The binder, a nanobody, covers a patch of β-strands, adjoining loops and a little helix on a DUF1801 domain-containing protein from a Chloroflexota bacterium. The surface is hydrophobic in part, with polar and charged side chains interspersed. All structures and outcomes here are computational estimates, and none has been measured.

Target: MADSAALEAGVNRLLEEHPPGLQAIERALRATIQAAFPSAIEQVDFGNKLIAFGHSMKIRGLLFAIIAHKEHVNLQLADGADLADPTGLIEGTGKRIRHVKIRSVEAASSPGVVALILAQLAARPAA

Starting nanobody: QVQLQESGGGLVQPGGSLRLSCAASGRTDGTAIMGWFRQAPGKGREFVASILWSWGSTDYTDSVKGRFTISRDNAKNTMYLQMNNLKPEDTATYYCARSTSIFAGRDLDEYDHWGQGTQVTVSS

Residues are numbered sequentially along each chain, without an antibody numbering scheme. At the outset, the binder's CDR1 and CDR2 meet around target I59, CDR2 also covers target Q43 and D45, and CDR3 runs from target L50 and L62 to K95, R96 and I97. Each variant makes one replacement in the template, the best design so far, and is compared with it.

With F103Y in CDR3, predicted affinity falls sharply. The phenylalanine lies against target L62, L63, F64, A65, Q76, A78 and I97, while its backbone hydrogen-bonds to R96. The tyrosine variant cannot be placed reliably, perhaps because this largely nonpolar pocket has little room for an added hydroxyl.

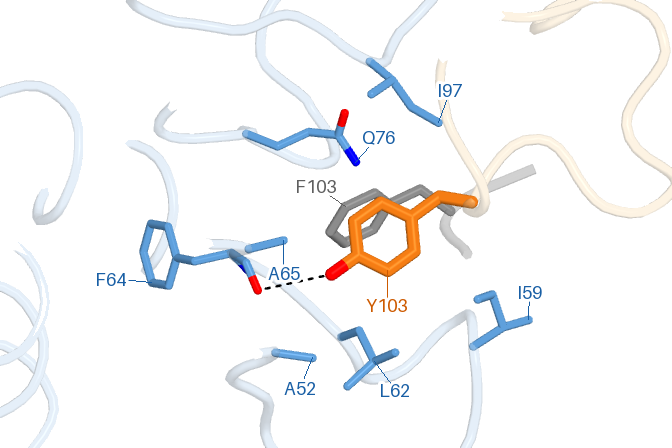
F103Y near target L62, F64, Q76 and I97, with the old side chain gray, the new one orange and target residues blue. These views use one predicted model apiece and draw its polar contacts as dashes; the discussion ignores those that don't recur across predictions.

T31S in CDR1 is predicted to be tolerated. Threonine and serine both only graze target N48, so the deleted methyl group seems to contribute little. The template keeps threonine.

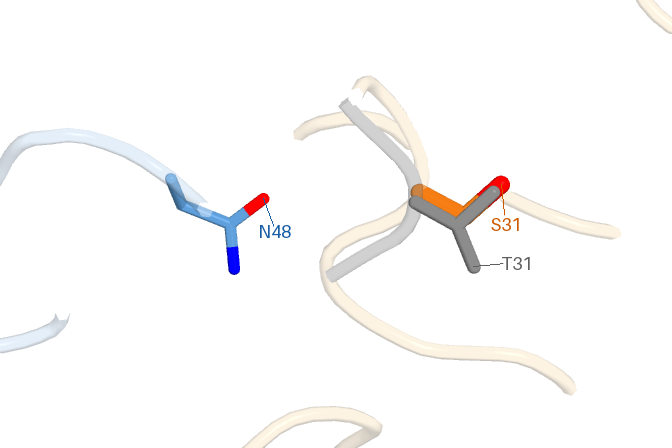
T31S beside target N48.

F103V is expected to hurt badly. No dependable binding geometry emerges to replace the ring's contacts. Valine is hydrophobic, but it is short and branches close to the backbone, so it probably cannot reach far toward target L63 and F64.

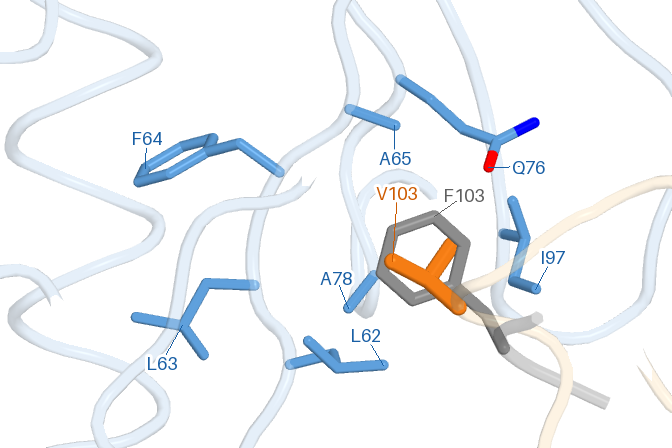
F103V among target L62, L63, F64 and I97.

The modelled interface deteriorates with W55Y in CDR2. Tryptophan spreads over target Q43, D45, A52, M57 and L62. Tyrosine preserves aromatic character, yet the variant's position on the target is uncertain, and the contacts do not reveal why.

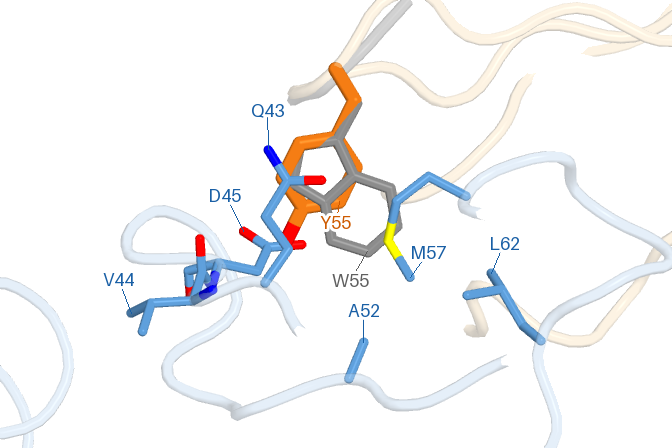
W55Y with target Q43, D45, A52, M57 and L62.

E110R in CDR3 probably lowers predicted affinity. The glutamate hydrogen-bonds to the backbone of target K95 and rests against I97, whereas the arginine variant has no well-defined placement. Reversing the charge may forfeit that bond and bring repulsion from target K95 and R96.

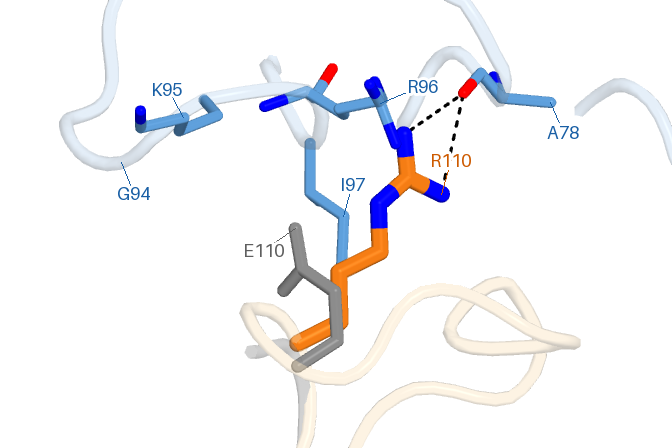
E110R near target K95, R96 and I97.

T31P leaves predicted affinity about where it was. Proline, like threonine, makes only glancing contact with target N48, suggesting that the loop accepts a ring here without needing one. The template is unchanged.

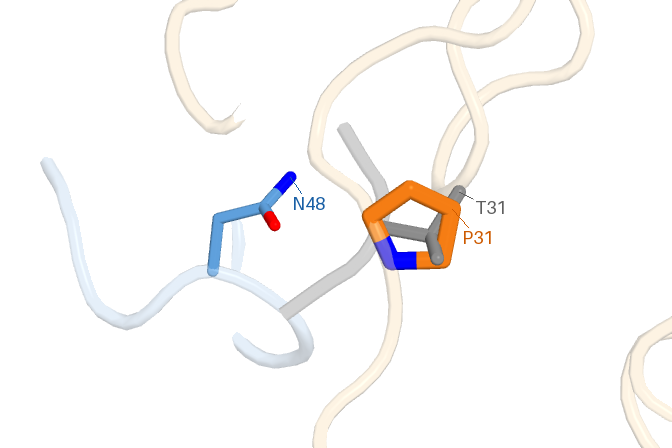
T31P beside target N48.

R106D in CDR3 is predicted to be neutral. It turns a like-charge encounter with target R60 into a salt bridge, and binder D59 also pairs with R60. Surface ion pairs often barely repay the cost of shedding water, which may explain the lack of benefit. Arginine stays.

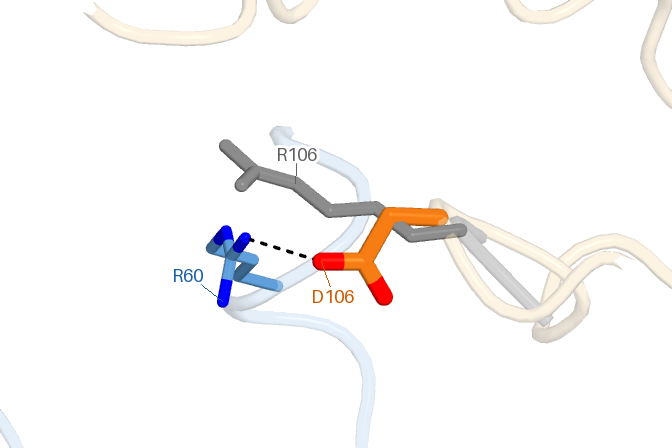
R106D opposite target R60.

A32I in CDR1 makes little difference to the modelled interface. Isoleucine presses against target N48, which alanine only brushes. Binder S54 also gains a hydrogen bond to N48, and binder E110 reaches target G94. These extra contacts bring no evident advantage, and the replacement is not kept.

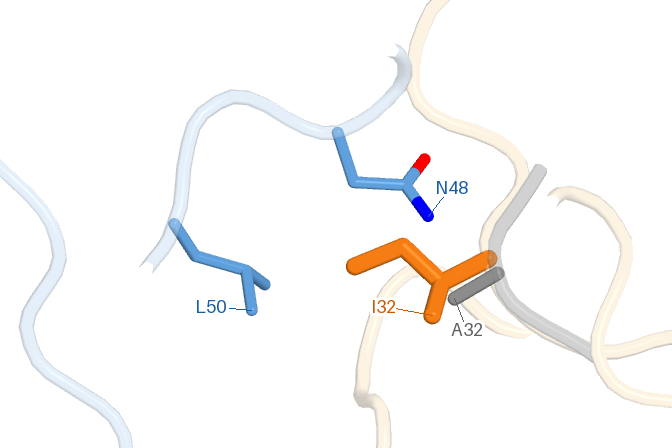
A32I near target N48 and L50.

With F103L, predicted affinity rises sharply. Leucine gives up the ring's contacts with target F64 and A65 but retains L62, L63, Q76, A78, I97 and the backbone bond to R96. Meanwhile, binder S101 gains a hydrogen bond to target Q76, binder E110 gains one to the backbone of I97, and binder D59 meets target I59. A smaller side chain that still reaches into the pocket apparently lets CDR3 seat more closely. This variant becomes the template.

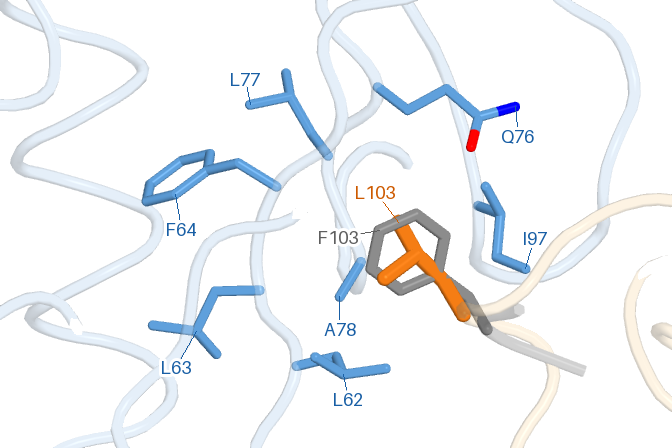
F103L among target L62, L63, F64, Q76 and I97.

A32P is predicted to be advantageous. Proline makes firm contact with target N48, and the backbone of neighboring binder T31 now hydrogen-bonds to that residue. Binder L103 adds target F64 and L77, although binder W55 loses target A52. Since isoleucine also reached N48 without benefit, the gain plausibly comes from proline holding CDR1 in a suitable shape. The replacement joins the template.

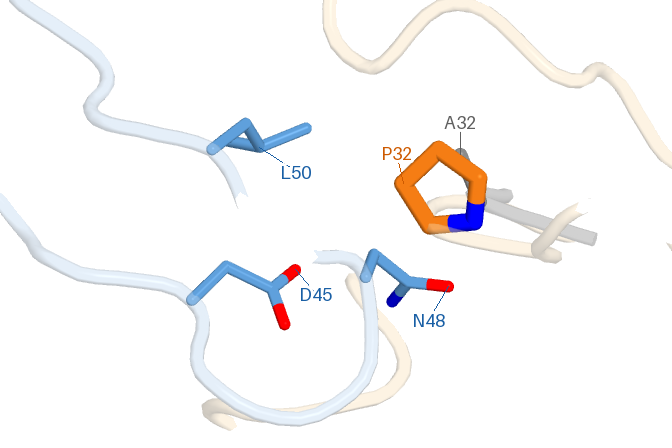
A32P near target D45, N48 and L50.

L103I is predicted to be severely damaging. The template's leucine touches target L62, L63, F64, Q76, L77, A78 and I97, but its isomer yields no trustworthy model of the complex. Isoleucine, like valine, branches at the β-carbon, which may put bulk at the pocket's mouth instead of its interior.

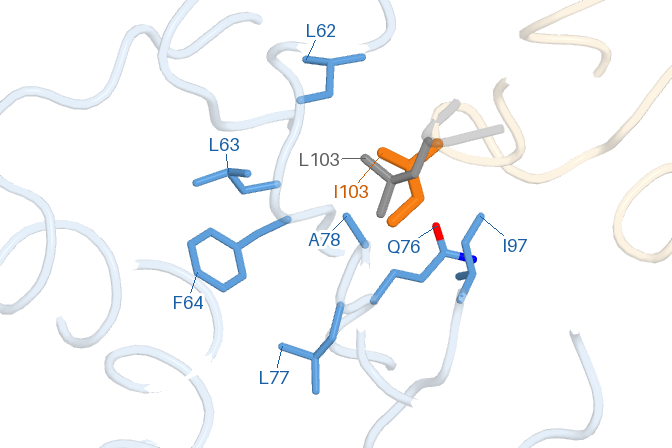
L103I among target L62, L63, F64, L77 and I97.

The modelled interface improves with M34A in CDR1. Neither methionine nor alanine makes lasting contact with the target, but binder P32 now reaches target L50. This position usually faces a nanobody's core, so a smaller side chain may act indirectly by letting the loop shift. Alanine is carried forward.

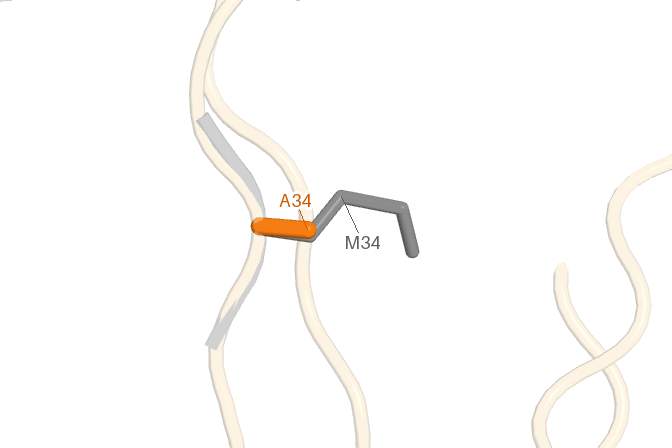
M34A, with no target residue close enough to be drawn.

L103F, which restores the original residue, is expected to hurt considerably. The ring regains target A65 and loses L77. Elsewhere, binder S101 loses its hydrogen bond to target Q76, binder I102 leaves target L50, and binder R106 no longer lies against target R60. Phenylalanine thus seems to occupy the pocket at the expense of the surrounding loop's fit.

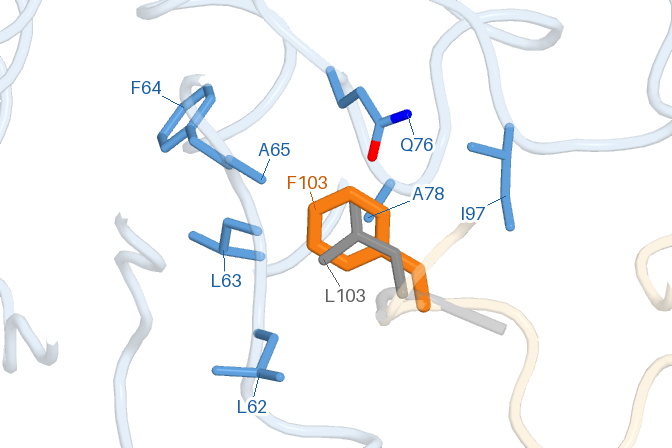
L103F among target L62, F64, A65, Q76 and I97.

Predicted affinity falls steeply with S101G in CDR3. Serine hydrogen-bonds to target Q76, which glycine scarcely reaches, and the salt bridge from binder D109 to target K95 also disappears. Removing the hydroxyl while freeing the backbone probably loosens this stretch of the loop.

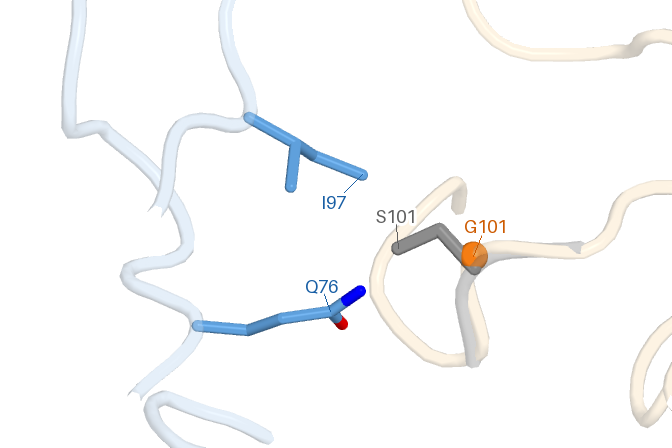
S101G near target Q76 and I97.

W55S is predicted to be tolerated. In the current template, tryptophan covers target Q43, V44, D45 and A52 and hydrogen-bonds to the backbone of V44. Serine only skims Q43, but binder I102 takes up contact with target A52, perhaps compensating in part. The large ring therefore looks dispensable here, even though tyrosine fared poorly in an earlier template. With no predicted gain, tryptophan stays.

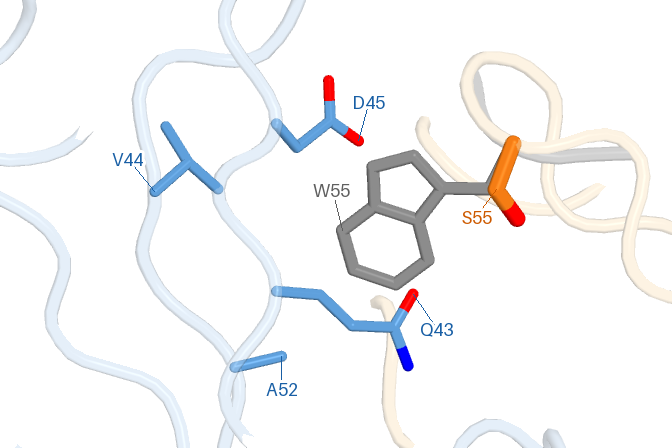
W55S with target Q43, V44, D45 and A52.

The modelled interface deteriorates markedly with P32L. Proline sits against target N48 and L50, while the leucine variant finds no convincing binding position. Isoleucine was tolerated here in the starting design, so bulk alone is an incomplete explanation. The present loop may depend on proline's backbone restraint.

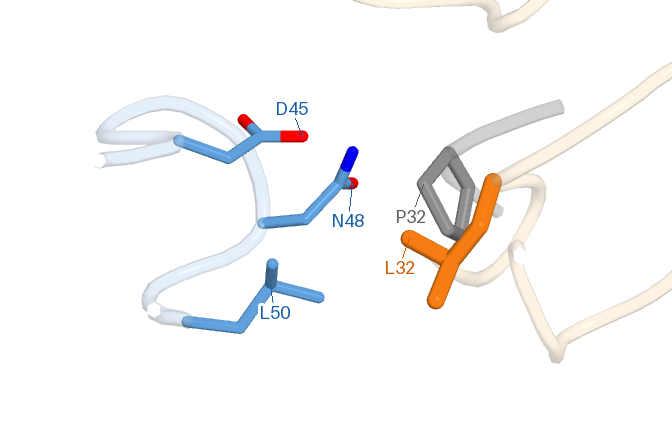
P32L near target D45, N48 and L50.

L103I, now in the template containing A34, again lowers predicted affinity greatly. This time the complex can be interpreted: isoleucine keeps target L62, Q76, L77, A78, I97 and the backbone bond to R96, but misses L63 and F64. A new contact between binder L52 and target L62 does not make up for it. The pattern supports the inference that β-branching limits reach into the pocket.

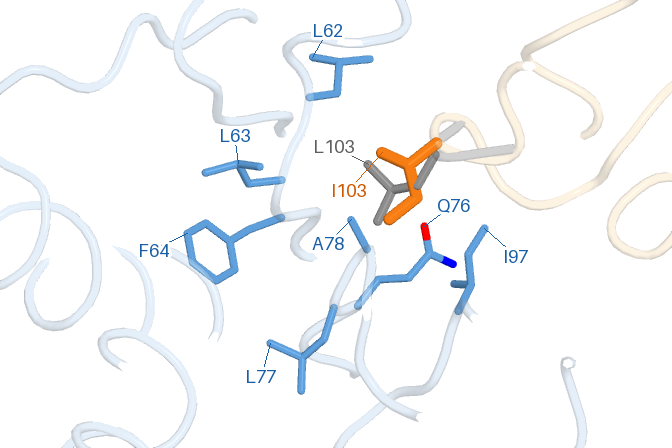
L103I among target L62, L63, F64, Q76 and I97.

S50L in CDR2 is expected to hurt. The new leucine lies against target I59, which serine hardly reaches, but binder L52 loses its own contact with I59. Binder L103 also loses target F64, and binder R106 no longer rests on target R60. The added bulk appears to displace an existing partner and unsettle the wider interface, so serine stays.

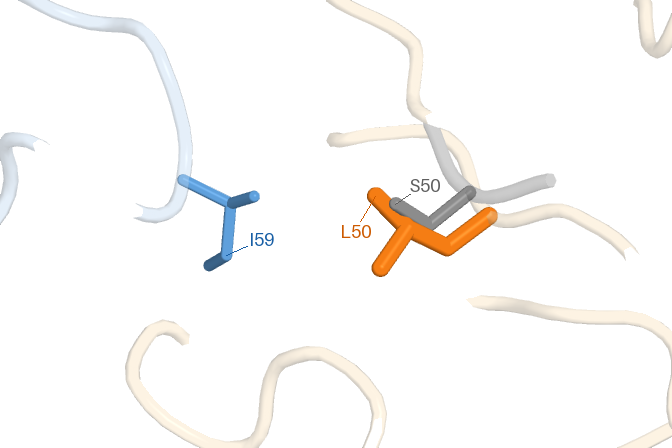
S50L beside target I59.

The best design overall is A32P/M34A/F103L. Its interface is modelled with confidence, and its predicted binding is far stronger than that of the starting nanobody.

Final nanobody: QVQLQESGGGLVQPGGSLRLSCAASGRTDGTPIAGWFRQAPGKGREFVASILWSWGSTDYTDSVKGRFTISRDNAKNTMYLQMNNLKPEDTATYYCARSTSILAGRDLDEYDHWGQGTQVTVSS

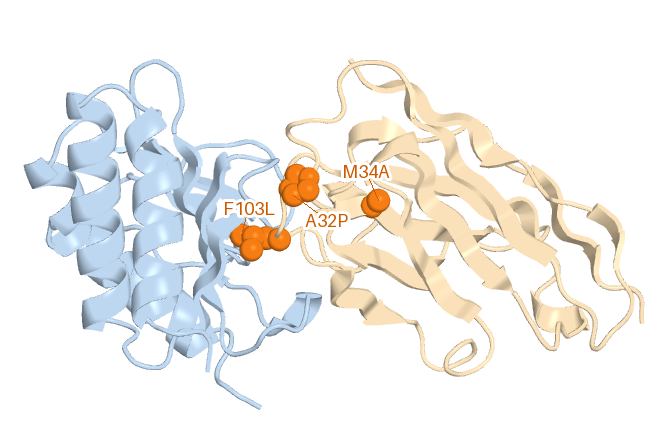
The final complex, with the target pale blue, the binder pale orange and side chains that differ from the start as orange spheres.

On this target, the predictions favor a precisely fitted CDR3. Binder position 103 does best with leucine in the pocket around target L62, L63, F64 and I97, with aromatic and β-branched side chains well behind. Beside it, serine at 101 supplies a hydrogen bond to target Q76 that glycine cannot. Acidic binder residues D107, D109 and E110 complement the target's K95–I97 segment, and arginine at 110 is probably best avoided.

In CDR1, the predictions favor proline at 32, against target N48 and L50, and alanine over methionine at 34, while position 31 accepts threonine, serine or proline. In CDR2, they favor a small side chain at 50, leaving target I59 to binder I33, L52 and D59. Position 55 accepts tryptophan or serine, with tyrosine disfavored in the one setting tried. Extra bulk or a new salt bridge does not in itself raise predicted affinity: the favored side chains are those that let their neighbors meet the target too.